# Side-chain replacements in a minibinder against a bacterial RidA protein

The target is a bacterial protein of the RidA family. Its binding site consists of helices and neighboring loops, where aromatic side chains lie among charged ones.

Target sequence: MGAYASYSRAVKLKDRILVSGTTATHDDHVIGGSDVKAQTYFIIDKIETSIKSLGGSLKDVIRTRVFIKNLSDWELIAKIHGERFKNIMPTNTLVQVAGLIGDDYLVEIEAEAVIEK

Starting minibinder, 94 residues: SEAERPARLLREYLPLEGDSAPVTVPARRYAGDRAPPGWVATVRFVRTDKGVFVSVFSRPADPAPVGDDADVLEARLLTADELRALLRRVAGIR

Predicted structure:
């Protein structure tokens, strides 16, 4: 998707890292299938890995935005977010959207991080 | 049940934070000599209603100047036998 639409998965500019909206995609497959819990854990791991590859860590995340397909999933997704960002406390938006790109995606998350010196 | 047996096995060997626990190892411990030196693999075990889901991300230990994808080496449900084998490899159980 990035090459088609001319975007990066993540970029670092000075101490700031921006991670594009991330779904449970790998090799054109939906990781976790219809399991919103599996999708959400995978997404956060993918975001974390991108941040670590740029020299940050999950503790550096200051903002997450979470876009969900089905509003009824909000509590489960929020619980997983709470687990993974325990003691990190980023700002958060969680909203239902009319659709994600691909019928089987249930969750998309973007993140911003700032590496403190 | 098929979901319950892997979940019990996972609890036996790893403390979970909520429904998951990560283990980070040198990538060679996960993938053997096929893995490049200086890479790490993070294995996350996730308890789900259908059993234990595992994802494995690898990356160079040193940061890159551009944010390319880390490799996803595995992402699927495991049977109890597969889970035990993976725990032996990455968590040091016997």
């Amino acid at each position: 998707m990035g090459a088609y639409a001319s975007y990066s998965r993540a970029v670092k500019l000075k101490d700031r890292i921006l991670v594009s909206g991330t779904t449970a995609t790998h090799d054109d497959h939906v990781i976790g299938g219809s399991d919103v819990k599996a999708q959400t854990y995978f997404i956060i791991d993918k975001i974390e890995t991108s941040i670590k590859s740029l020299g940050g860590s999950l503790k550096d995340v200051i903002r997450t935005r979470v876009f969900i397909k089905n509003l009824s999933d909000w509590e489960l997704i929020a619980k997983i977010h709470g687990e993974r960002f325990k003691n990190i406390m980023p700002t958060n938006t969680l909203v239902q959207v009319a659709g994600l790109i691909g019928d089987d995606y249930l969750v998309e998350i973007e993140a911003e991080a700032v590496i403190e010196k | 049940s098929e979901a319950e047996r892997p979940a019990r096995l996972l609890r036996e060997y790893l403390p979970l934070e909520g429904d998951s626990a990560p283990v980070t190892v040198p990538a060679r411990r996960y993938a053997g000599d096929r893995a490049p030196p200086g890479w790490v693999a993070t294995v996350r075990f996730v308890r789900t209603d259908k059993g234990v889901f595992v994802s494995v991300f690898s990356r160079p230990a040193d940061p890159a100047p551009v944010g390319d994808d880390a490799d996803v080496l595995e992402a699927r449900l495991l049977t109890a036998d597969e889970l035990r084998a993976l725990l032996r490899r990455v968590a040091g159980i016997r």

At the start, the binder's strands cover the surface around target Tyr41, Phe42 and Asp45, while its loops reach toward target Lys37, Ser53 and Glu83. All structures and outcomes here are computed predictions, not assay results. Each design is compared with its parent, the best design so far.

## Valine 46 to alanine

Problem: Binder Val46, in the second strand, rests against target Lys37 and Tyr41. Suppose alanine were present instead. Would this become a poorer binder?

Solution: No, it is predicted to be a better one, and it becomes the parent. Ala46 still touches Tyr41. Binder Thr48 gains a hydrogen bond to target Asp35 and contact with Lys37 and Ala38, while binder Asp19 leaves Tyr41. The smaller side chain may let the adjoining loop settle closer.

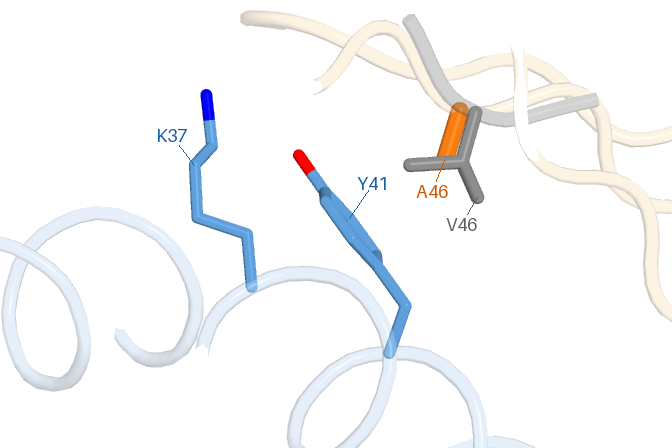
Valine 46 to alanine, with the old side chain gray, the new one orange, and target Lys37 and Tyr41 blue. Here and below, any dashes link polar atoms that lie close in one sampled model; some don't hold up in repeat predictions, and the text doesn't count them.

## Aspartate 68 to glutamate

Problem: Binder Asp68, in a loop, forms a salt bridge with target Arg9. In your opinion, does glutamate push affinity up or down?

Solution: Down, and far down, in the prediction. The parent stays. No reliable bound arrangement emerges. Since the charge is preserved, the extra length may suit the loop poorly in this parent.

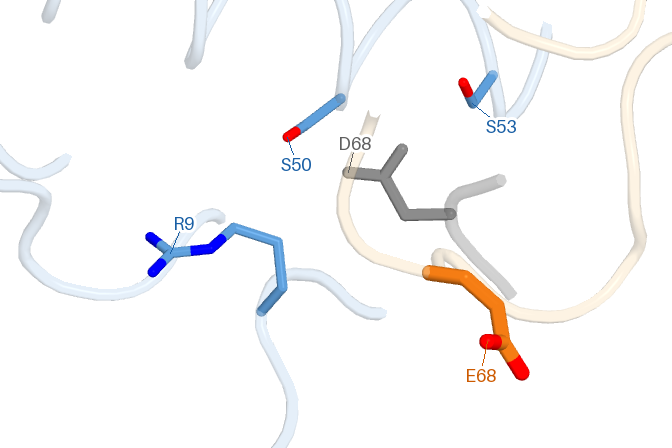
Aspartate 68 to glutamate, with target Arg9, Ser50 and Ser53.

## Proline 6 to alanine

Problem: Binder Pro6, in the first helix, has no lasting contact with the target. Predict the direction in which alanine shifts affinity.

Solution: Upward; predicted affinity rises, and Ala6 is carried forward. It makes no lasting contact either, so the interface does not explain the gain. Alanine favors helices and may steady the fold.

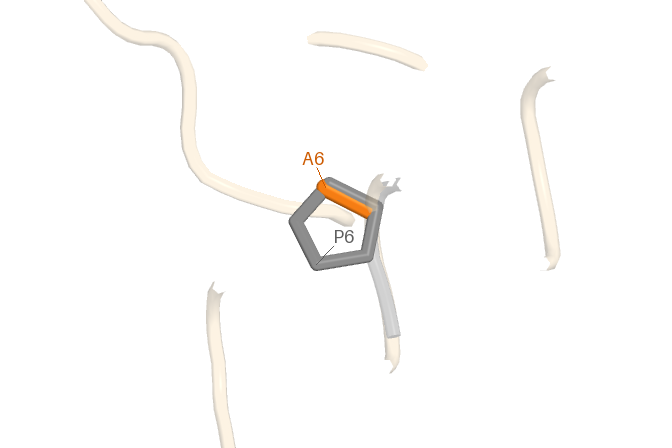
Proline 6 to alanine, with no target residue near enough to draw.

## Lysine 50 to glutamine, proline 65 to arginine, aspartate 68 to glutamate

Problem: In the binder's loops, Lys50 grazes target Ser34 and Asp35, Pro65 grazes Leu54, and Asp68 now lacks a steady partner. Is the design with Gln50, Arg65 and Glu68 predicted to bind more strongly?

Solution: Yes, it is predicted to, and all three replacements are kept. Gln50 lies against target Asp35, Arg65 has no steady contact, and the backbones of binder Gly67 and Glu68 hydrogen-bond to target Ser53. Binder Arg59 bonds to the backbone of target Lys52 but leaves Thr49. A better-seated loop may be responsible, though no single replacement can be credited. Glu68, harmful alone earlier, is tolerated in this setting.

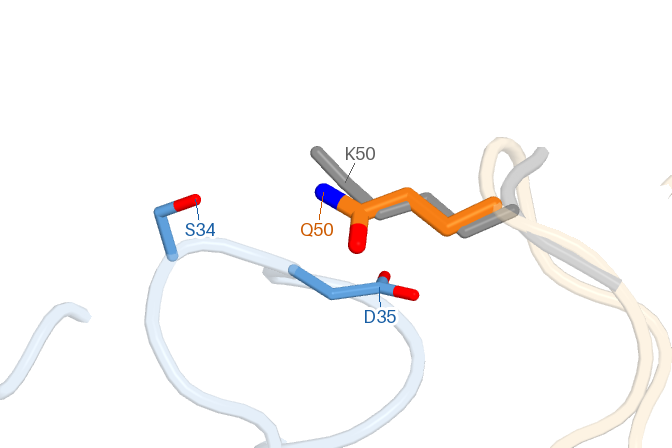
Lysine 50 to glutamine, with target Ser34 and Asp35.

## Leucine 9 to isoleucine

Problem: Binder Leu9, in the first helix, makes no consistent target contact. Does isoleucine weaken or strengthen the binder's grip?

Solution: It weakens the modelled grip, so Leu9 stays. Ile9 also lacks a target partner, leaving the contacts uninformative. Its branching near the backbone may suit the helix less well.

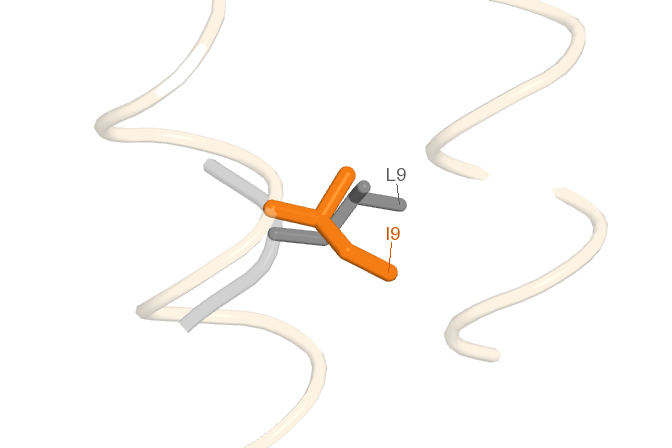
Leucine 9 to isoleucine, with no target residue within drawing distance.

## Aspartate 19 to phenylalanine, serine 20 to lysine, arginine 44 to lysine

Problem: Binder loop residue Asp19 forms a salt bridge with target Lys37, first-strand Ser20 touches target Tyr41, and both hydrogen-bond to target Glu83. Binder Arg44, in the second strand, pairs with target Asp45 and lies against Arg84. How do Phe19, Lys20 and Lys44 look for binding?

Solution: Poor; predicted binding deteriorates sharply, and the parent stays. The binder has no dependable placement. Losing the acid beside Lys37 and crowding Tyr41 are plausible causes, but the three effects cannot be separated.

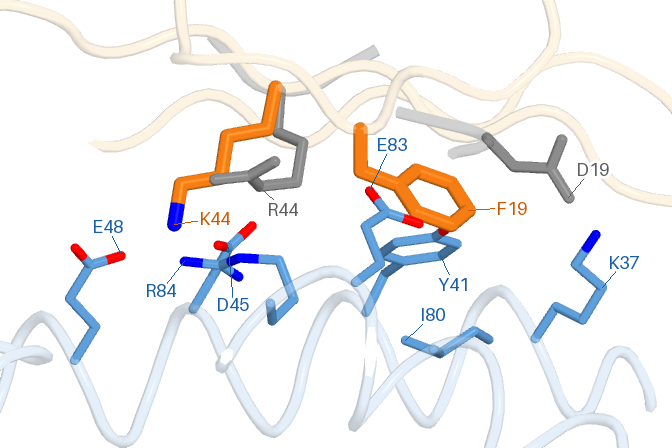
Arginine 44 to lysine and aspartate 19 to phenylalanine, overlaid on the parent's pose, with target Lys37, Tyr41, Asp45, Glu83 and Arg84.

## Aspartate 19 to serine, serine 20 to isoleucine, aspartate 69 to asparagine

Problem: Binder Asp19 and Ser20 engage target Lys37, Tyr41 and Glu83, while loop residue Asp69 has no steady contact in this parent. Suppose Ser19, Ile20 and Asn69 were present. Would this become a poorer binder?

Solution: Yes, it is predicted to be much poorer, and nothing is kept. No trustworthy complex results. Ser19 lacks the charge and Ile20 the hydroxyl that their predecessors use, which may explain the loss, although Asn69 could contribute.

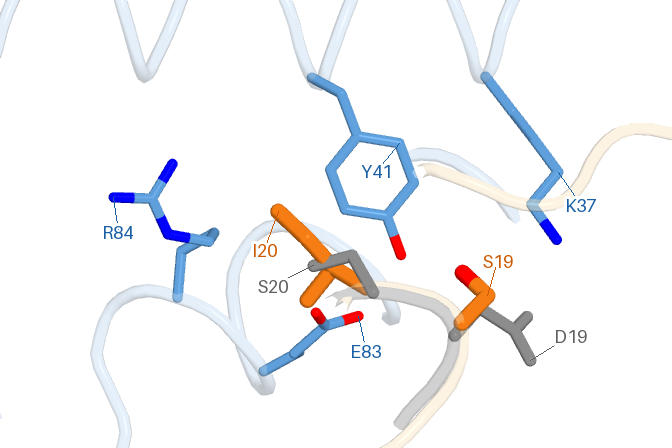
Serine 20 to isoleucine and aspartate 19 to serine, overlaid on the parent's pose, with target Lys37, Tyr41, Glu83 and Arg84.

## Aspartate 69 to glutamate

Problem: Binder Asp69 pairs with target Arg9 in the starting design but has no regular partner now. Would you say glutamate pushes affinity up or down?

Solution: Up, by the computation, and this design becomes the parent. Glu69 has no regular partner either. Binder Val66 gains contact with target Ser53, while binder Glu68 loses its backbone bond there. The benefit may come indirectly, through a shift of the loop.

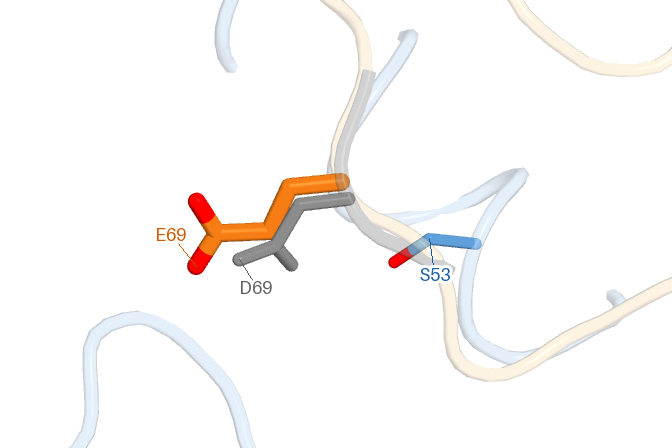
Aspartate 69 to glutamate, with target Ser53.

## Serine 55 to alanine

Problem: Binder Ser55, in the third strand, hydrogen-bonds to target Asp45. Predict the direction in which alanine shifts affinity.

Solution: Downward; predicted affinity drops steeply, so Ser55 stays. The binder cannot be placed with confidence. Removing the hydroxyl probably leaves the Asp45 carboxylate short of a partner within the interface.

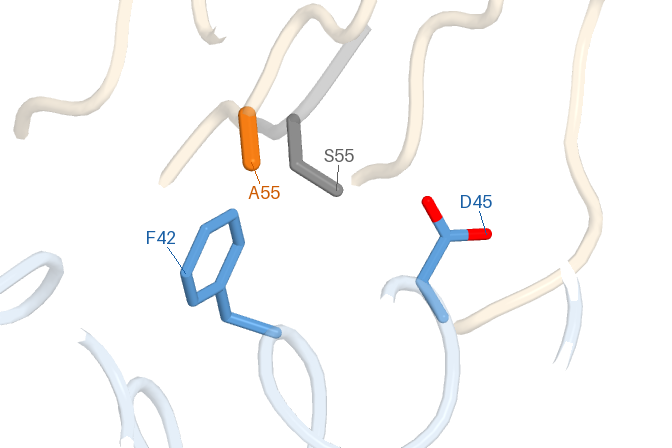
Serine 55 to alanine, with target Phe42 and Asp45.

## Glutamate 17 to glutamine

Problem: Binder Glu17, in a loop, forms a salt bridge with target Lys86. Is the glutamine design predicted to bind more strongly?

Solution: No, its predicted binding is comparable, and the parent stays. Gln17 loses the bridge and only brushes target Glu83, suggesting that this charge pair contributes little.

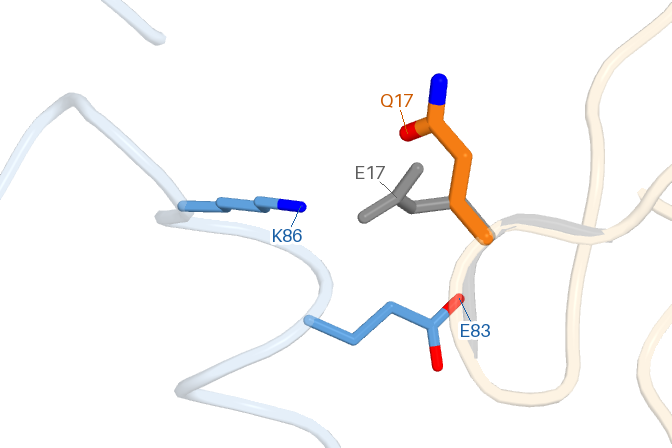
Glutamate 17 to glutamine, with target Glu83 and Lys86.

## Glutamate 17 to tryptophan

Problem: Binder Glu17 still pairs with target Lys86. Can you say whether tryptophan weakens or strengthens the grip?

Solution: It greatly weakens the predicted grip and is discarded. No convincing binding position is found. Because glutamine removes the charge harmlessly, the bulky, largely nonpolar ring is the likelier cause.

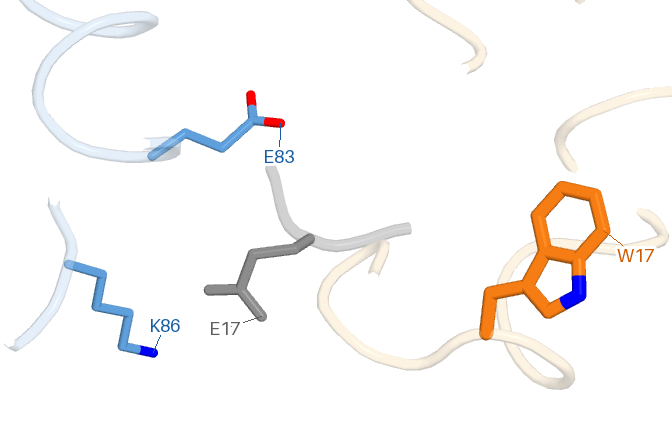
Glutamate 17 to tryptophan, overlaid on the parent's pose, with target Glu83 and Lys86.

## Arginine 44 to glutamine, threonine 48 to histidine, glycine 67 to threonine

Problem: Binder Arg44 pairs with target Asp45. In the binder's loops, Thr48 hydrogen-bonds to target Asp35 and touches Lys37 and Ala38, while Gly67 bonds backbone to backbone with target Ser53. How do Gln44, His48 and Thr67 look for binding?

Solution: Poor; computed binding deteriorates greatly, and the parent stands. The bound structure is uncertain. A lost charge at 44, a larger side chain at 48 or a more restricted backbone at 67 could each contribute.

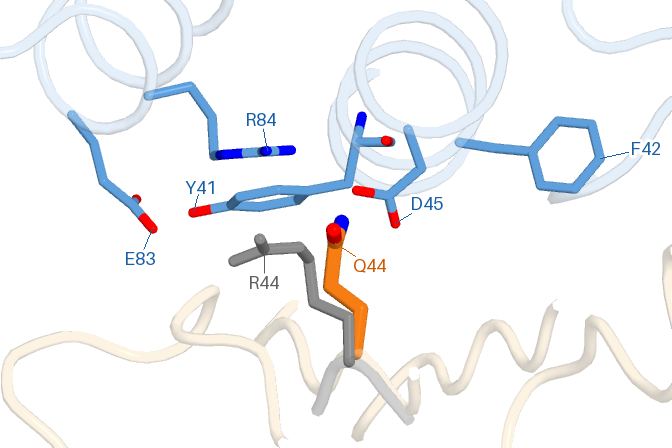
Arginine 44 to glutamine, overlaid on the parent's pose, with target Tyr41, Phe42, Asp45, Glu83 and Arg84.

## Valine 66 to isoleucine

Problem: Binder Val66, in a loop, nestles against target Ser53 and Leu54. Suppose isoleucine were present. Would this become a poorer binder?

Solution: Yes, a far poorer one in the prediction, so Val66 stays. Ile66 only skims Ser53, and binder Arg59 comes near the similarly charged target Lys52. One extra carbon may be enough to unseat the loop.

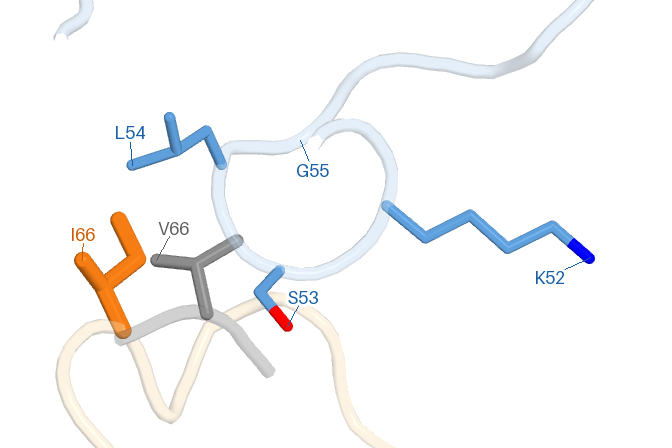
Valine 66 to isoleucine, with target Lys52, Ser53, Leu54 and Gly55.

## Aspartate 49 to leucine

Problem: Binder Asp49, in a loop, makes glancing contact with target Lys37. In your view, does leucine push affinity up or down?

Solution: Neither direction, the prediction suggests, and the parent stays. Leu49 touches target Asp35, Lys37 and Leu76, and the backbones of binder Leu49 and Gln50 bond to Asp35. These gains may be offset as binder Thr48 loses its packing against Asp35 and binder Arg59 nears the positive charge of target Lys52.

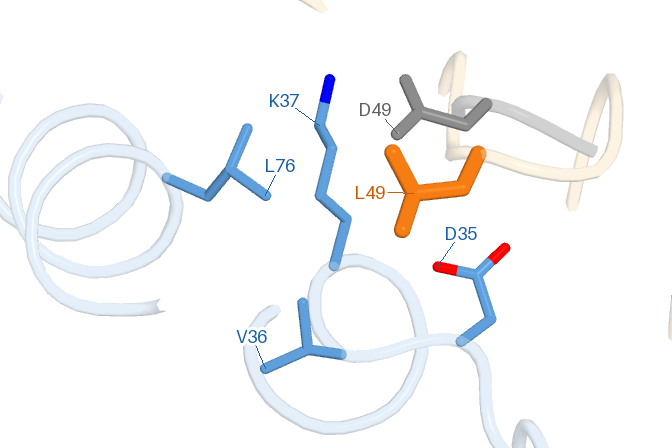
Aspartate 49 to leucine, with target Asp35, Val36, Lys37 and Leu76.

## Arginine 44 to serine

Problem: Binder Arg44 bridges to target Asp45 while lying against the like-charged target Arg84. Predict the direction in which serine shifts affinity.

Solution: Downward; expected affinity falls a long way, and Arg44 is retained. No well-defined complex emerges. Serine is short and neutral, so the loss suggests that arginine's salt bridge and packing outweigh any repulsion from Arg84.

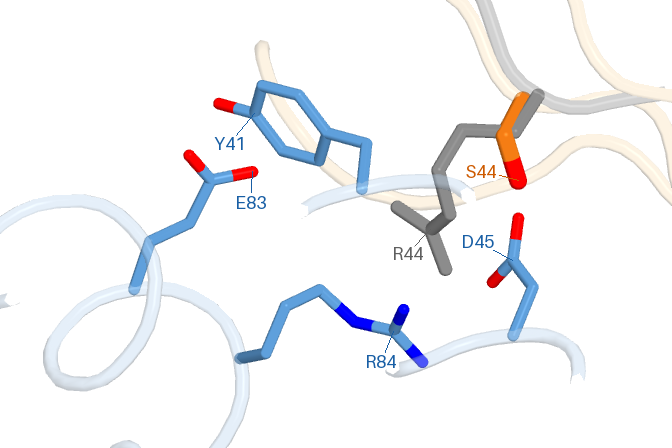
Arginine 44 to serine, overlaid on the parent's pose, with target Tyr41, Asp45, Glu83 and Arg84.

## Valine 66 to leucine

Problem: Binder Val66 sits against target Ser53 and Leu54. Is the leucine design predicted to bind more strongly?

Solution: No, it is predicted to bind far more weakly, and the parent stays. Leu66 shifts to target Leu54 and Gly55. Binder Glu68 regains its backbone bond to target Ser53 and binder Arg44 adds packing against target Asp45, but binder Arg59 again nears the charge of target Lys52. As with isoleucine, the larger side chain probably displaces the loop.

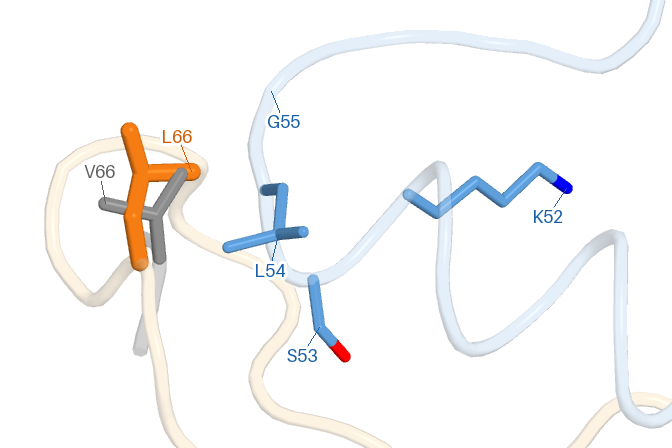
Valine 66 to leucine, with target Lys52, Ser53, Leu54 and Gly55.

## What this target wants from a binder

The best design combines proline 6 to alanine, valine 46 to alanine, lysine 50 to glutamine, proline 65 to arginine, aspartate 68 to glutamate and aspartate 69 to glutamate. It is predicted to bind far better than the start, with a confidently modelled interface.

Final sequence: SEAERAARLLREYLPLEGDSAPVTVPARRYAGDRAPPGWVATVRFARTDQGVFVSVFSRPADPARVGEEADVLEARLLTADELRALLRRVAGIR

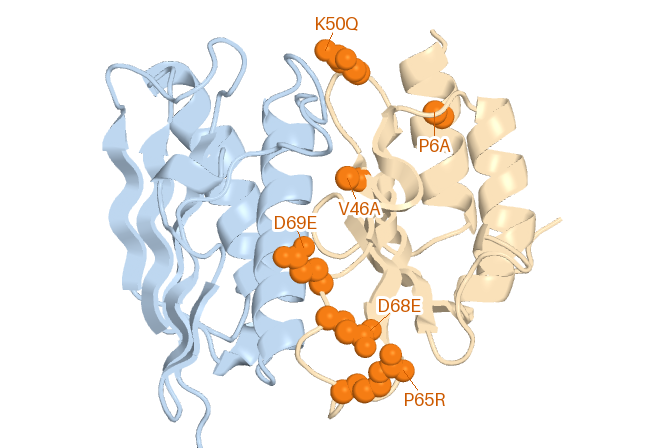
The whole final complex, with the target pale blue, the binder pale orange and side chains that differ from the start as orange spheres.

The predictions favor a long, positive arginine at binder position 44 and a small hydroxyl at 55, both engaging target Asp45. They prefer alanine to valine at 46, against target Tyr41, and valine to larger side chains at 66, against target Ser53 and Leu54. Without steady target contact, binder Ala6, Leu9 and Glu69 are also favored, perhaps for shaping the fold.

Binder Phe53, Phe57, Val72 and Ala75 supply nonpolar packing around target Ile31 and Phe42, though none is varied here. Binder Asp19, Ser20, Thr48 and Gly67 provide polar links to target Lys37, Glu83, Asp35 and Ser53, and seem worth keeping, although they are replaced only in groups.

The predictions argue against removing either partner of target Asp45, enlarging binder residue 66 or placing tryptophan at 17. Neither a chemically similar replacement nor an added contact ensures better modelled binding.